Substitutions in a minibinder against a T9SS type A sorting domain-containing protein

The target is a T9SS type A sorting domain-containing protein from Bacteroidota, possibly a single domain of it.

Target sequence: MPDTEDALNAFLGNGLFLVNLPKYFFDEELQFNLVNVAGERIWQNESVGQPSMIFEMGQIPTGFYILTVSSGKLKRSTLVLSNQGY

Starting binder: MSEEELVAKVLKFLIKKKAERLDEAEDEEEWDKAVSANSPRLVRAINYFGSPERALEVAKKIMREDFGFSEEEVEEVLEEVA

Predicted starting complex, target first:
Amino acid sequence: MPDTEDALNAFLGNGLFLVNLPKYFFDEELQFNLVNVAGERIWQNESVGQPSMIFEMGQIPTGFYILTVSSGKLKRSTLVLSNQGY
Amino acid sequence: MSEEELVAKVLKFLIKKKAERLDEAEDEEEWDKAVSANSPRLVRAINYFGSPERALEVAKKIMREDFGFSEEEVEEVLEEVA
């Protein structure tokens, strides 16, 4: 049985921020930090991890971002692309 | 592939390398420092969107100076993303 590669990934588009979590974040209290390439934090959230999460996000300029998800001392980061879907 | 597409792919590679470094942070202070590291050079590379050749030169410099790539490794990245 293929074990789905356990990876953090996320997408920004159409005012939504979609996040897919690796299993070790399920049911954990998580901190989310989204930063732009200049190192500015543009969004933060605290939520209990679910396999797929959706957040409402205002207009976010098209570009590159980094999401870091943390549980205690465990941190995982991924590239996020922002598309202006309008 | 256009030069603009090549630059975009190299920048994606660099941002993924930066994300890997953020995962190495042991506490929030280290994370904060790592988030800000090399950010001015990344911003410069992105802001050269009117001159892809200049953007690529800055991106190569980031690879060599910020991530320790040899010139051969830089060329390998360019070939792989192209």

All structures and binding outcomes described here are predicted, and none has been measured.

The first mutant combines L22V and D23L in the binder's first helix, where L22 rests on target I66, and D23 touches target R76 and hydrogen-bonds to target S77. The pair is predicted to diminish binding sharply, leaving the starting design as the baseline. No reliable complex emerges, plausibly because valine has less reach and leucine's side chain cannot form hydrogen bonds.

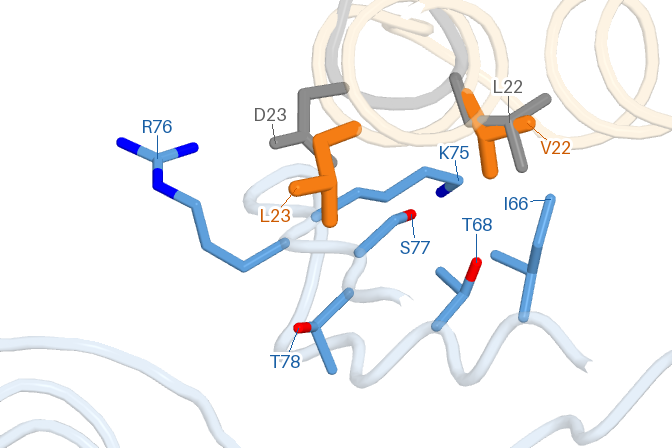
L22V and D23L overlaid on the earlier pose near target I66, R76 and S77, with old side chains gray, new ones orange and target residues blue. The close-ups each come from a single predicted structure, whose polar contacts are dashed; only those that persist from model to model count as bonds in the text.

K18R and L22Q replace two binder residues that lie against target I66. This mutant ranks far lower and cannot be placed with confidence. Glutamine's polar amide may be a poor partner for isoleucine, though arginine could share the blame.

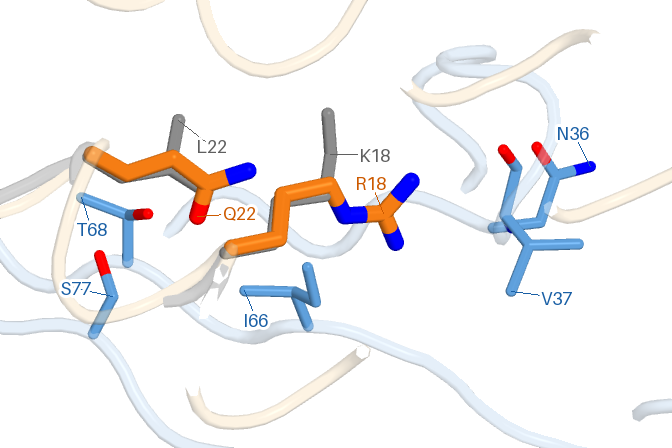
K18R and L22Q overlaid on the earlier pose near target I66.

K12F alters a first-helix contact with target F64 and L79, and I46H a third-helix contact with target V37. The mutant underperforms in silico, and its pose is uncertain. Rigid rings may fit these nonpolar patches less well than aliphatic chains do.

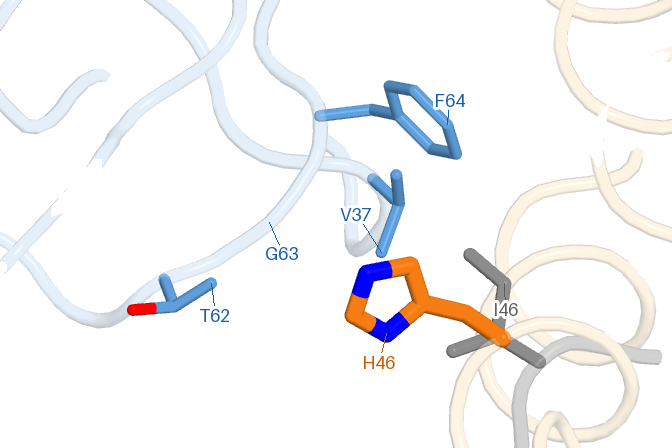
I46H beside target V37 and F64.

Next come L11I, at a contact with target F64, and D23T and S39M, at residues that hydrogen-bond to target S77 and the target V37 backbone, respectively. Together they are predicted to impair binding. Without a dependable pose, disrupted hydrogen bonding is only a likely cause: threonine is shorter than aspartate, and methionine lacks serine's hydroxyl.

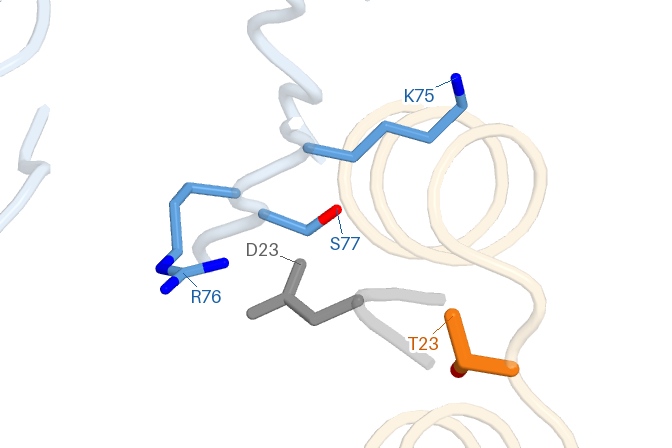
D23T overlaid on the earlier pose near target K75, R76 and S77.

D32R, S39L and I46V change the second helix's salt bridge to target R41 and two third-helix contacts with target V37. The modelled interface deteriorates severely, with no settled arrangement. Arginine would be expected to repel target R41, while the other substitutions remove a hydroxyl and shorten a nonpolar contact.

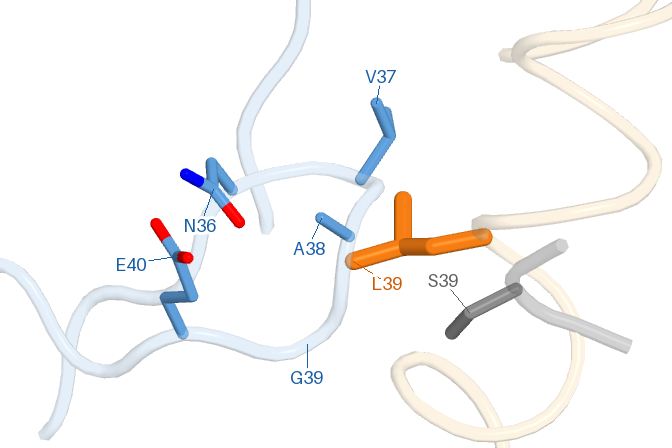
S39L overlaid on the earlier pose near target V37 and A38.

L22F enlarges the binder residue on target I66, and E28L replaces one that only grazes target Q31 and K75. The mutant ranks lower and yields no trustworthy complex. The ring may be too bulky, or the lost negative charge may matter near a lysine.

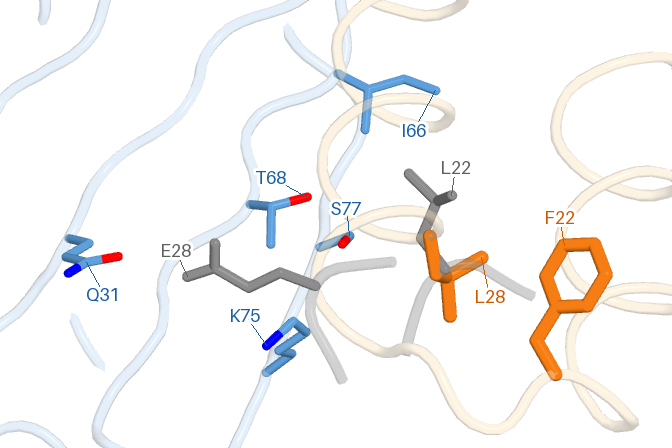
L22F and E28L overlaid on the earlier pose near target Q31, I66 and K75.

A8R and I15L lie in the first helix, where A8 brushes target F64 and I15 sits against target F64, I66 and L79. They are predicted to boost binding, and both enter the baseline. R8 remains peripheral, while L15 meets target V37, F64 and L79. Leucine, which branches farther from the backbone, may suit both the helix and this patch, although its effect is not isolated.

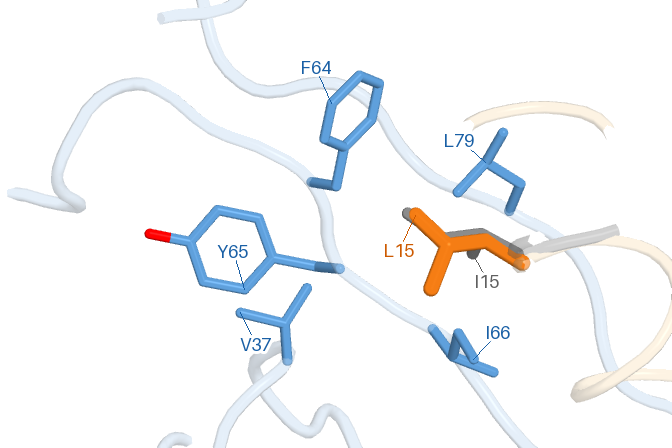
I15L among target V37, F64, I66 and L79.

V35L lengthens a second-helix residue that touches the target's own V35 and G39, while S51R changes a loop residue with no lasting target contact. A large loss of binding is predicted. The pose is unresolved, but glycine allows a close approach that leucine might obstruct.

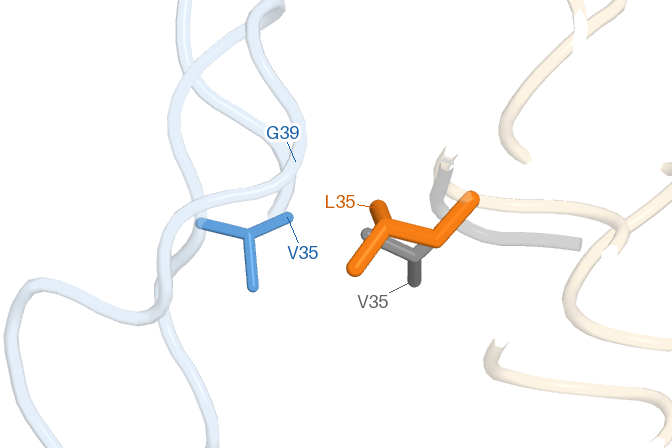
Binder V35L opposite target V35 and G39.

K12I replaces the lysine on target F64 and L79, and K61E reverses a fourth-helix charge that makes no persistent contact. The modelled interface improves, and both substitutions are kept. I12 retains the same partners and may cover them better without a charge nearby. E61 makes no stable contact, but an indirect contribution is possible.

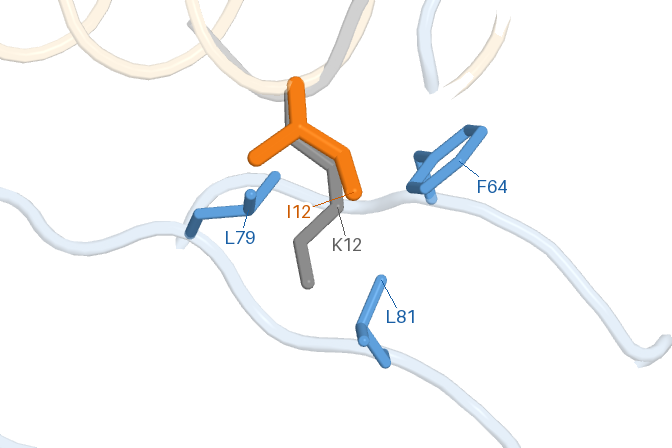
K12I beside target F64, L79 and L81.

K16R changes a contact with target L79, and V35I returns to the binder position facing target V35 and G39. The mutant underperforms badly in silico, so the baseline stands. No convincing pose is found, and even one extra carbon at binder position 35 may cause crowding.

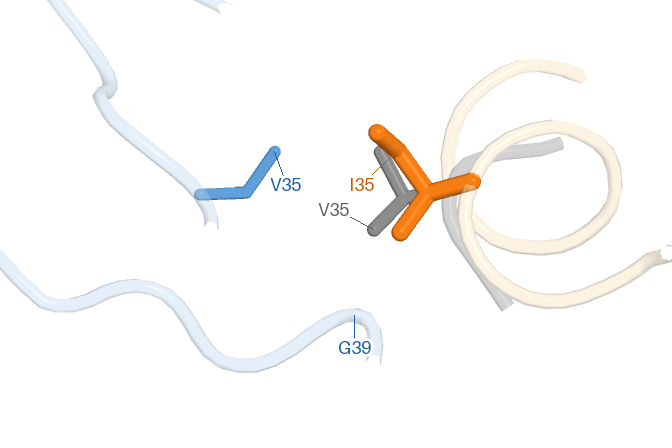
Binder V35I opposite target V35 and G39.

E26L, at a loop residue that skims target K73, is paired with V35L, again facing target V35 and G39. This mutant ranks far lower and lacks a reliable pose. Enlarging binder V35 has now accompanied a steep decline with different partners, which strengthens the case for limited space.

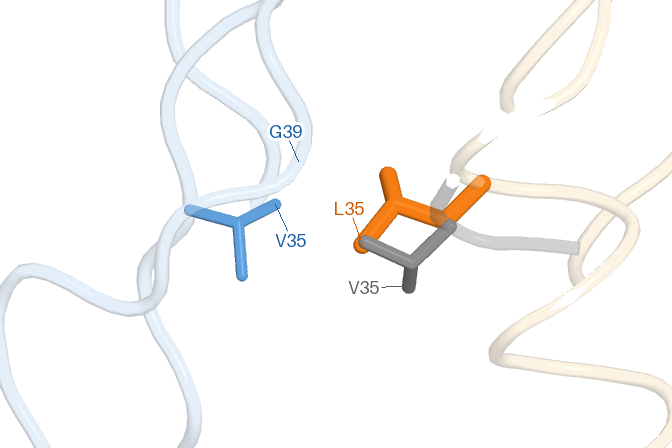
Binder V35L next to target V35 and G39.

F49M, in a binder loop, and V81L, in the fifth helix, change residues with no consistent target contact. The mutant outperforms the baseline in silico and replaces it. Neither new residue engages the target, and binder K16 loses touch with target L79, so the contacts do not explain the gain.

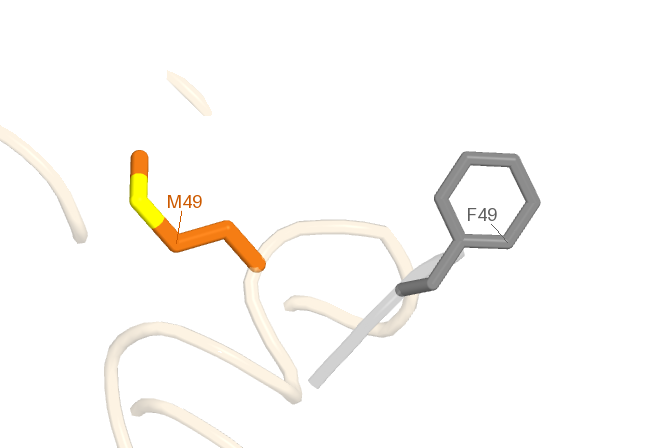
F49M, with the earlier binder overlaid on the new pose and no target residue near enough to draw.

I12V shortens the contact with target F64 and L79, while A25N changes a loop alanine that now lies against target K75. The pair is predicted to impair binding greatly, and the complex is poorly defined. Valine may cover too little of the patch, or asparagine may crowd the loop.

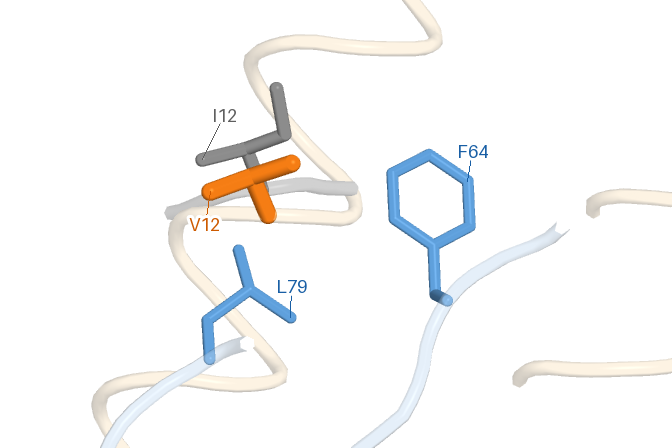
I12V overlaid on the earlier pose near target F64 and L79.

L15I restores the original residue at a position now touching target F64 and L79, and A25V enlarges the alanine on target K75. The modelled interface deteriorates markedly, leaving no credible pose. A preference for leucine would fit, but the starting design tolerates I15, so crowding by V25 is also suspect.

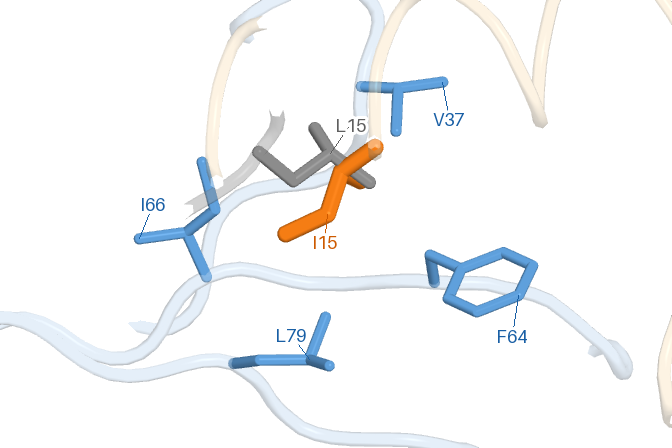
L15I among target V37, F64, I66 and L79.

K18M, D23E and A25T alter contacts with target I66, the target K75–S77 stretch and target K75, respectively. The mutant ranks far lower, and its placement is uncertain. Glutamate keeps the charge but may overshoot the hydrogen bonds to target S77, while threonine again adds bulk at binder position 25.

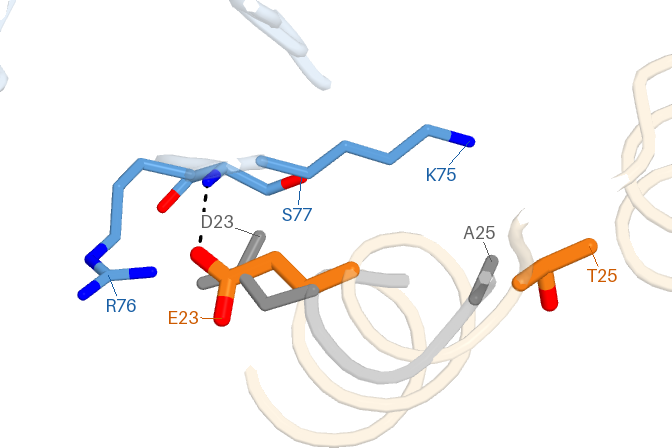
D23E and A25T beside target K75, R76 and S77.

L15V shrinks the residue on target F64 and L79, and V43L enlarges a third-helix residue on target V37 and A38. They are predicted to diminish binding and are not kept. Both retain their partners, V15 adds target I66, and binder L11 and K16 regain target F64 and L79, respectively. Added contacts therefore do not ensure a better prediction, and the cause is unclear.

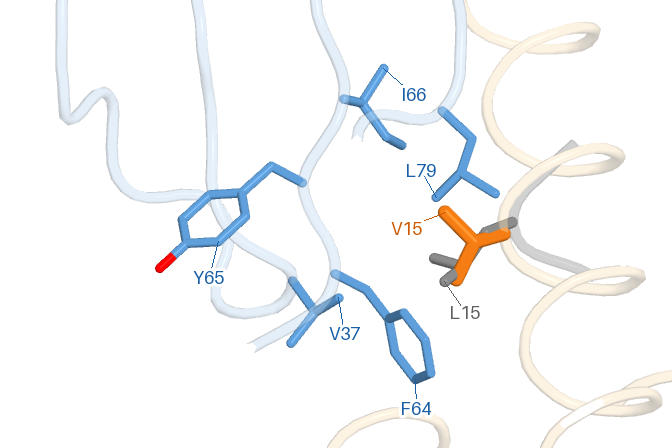
L15V among target V37, F64, I66 and L79.

K9R changes a binder residue without a steady partner, D27E a loop residue that grazes target K75, and D32E the salt bridge to target R41. The trio is predicted to improve binding and is adopted. E27 forms a salt bridge with target K73, which binder E26 now also contacts. E32 keeps its bridge, binder W31 loses target R41, and R9 stays unengaged. Glutamate's longer reach probably helps, though no substitution is tested alone.

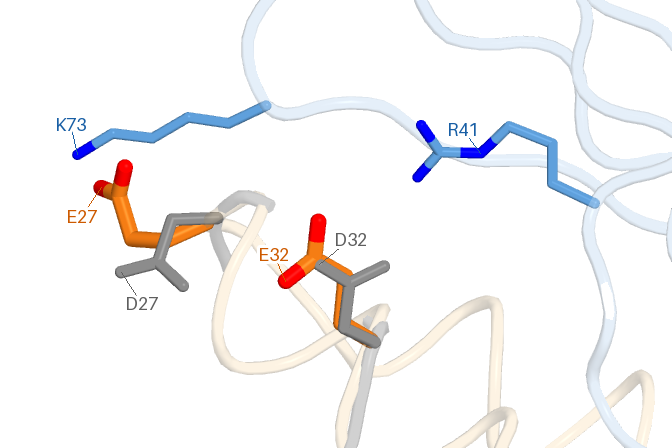
D27E and D32E with target K73 and R41.

This mutant is the best overall, ranking far above the start with a confidently predicted interface. It carries A8R, K9R, K12I, I15L, D27E, D32E, F49M, K61E and V81L.

Final binder: MSEEELVRRVLIFLLKKKAERLDEAEEEEEWEKAVSANSPRLVRAINYMGSPERALEVAKEIMREDFGFSEEEVEEVLEELA

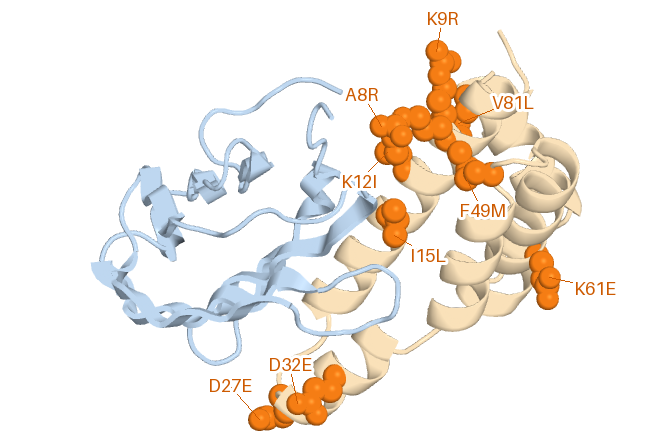
The final complex, with the target pale blue, the binder pale orange and side chains that differ from the start as orange spheres.

Because substitutions always come in groups, the preferences at single positions are inferences. The predictions favor aliphatic side chains on the target's nonpolar surface: binder I12 and L15 on target F64 and L79, binder L22 and K18's hydrocarbon stem on target I66, and binder V43 and I46 around target V37. They favor small residues at binder A25 and V35, and retention of the hydrogen bonds from binder D23 to target S77 and binder S39 to the target V37 backbone. Binder W31, never varied, lies across target N33, V35 and K75 and hydrogen-bonds to target T68.

The target's basic residues appear to want acidic partners, with binder E27 meeting target K73 and binder E28 and E32 meeting target R41. The predictions argue against a positive charge at binder position 32, extra bulk at 25 or 35, rings at 12, 22 or 46, shorter side chains at 12, 15 or 22, and replacement of D23 or S39.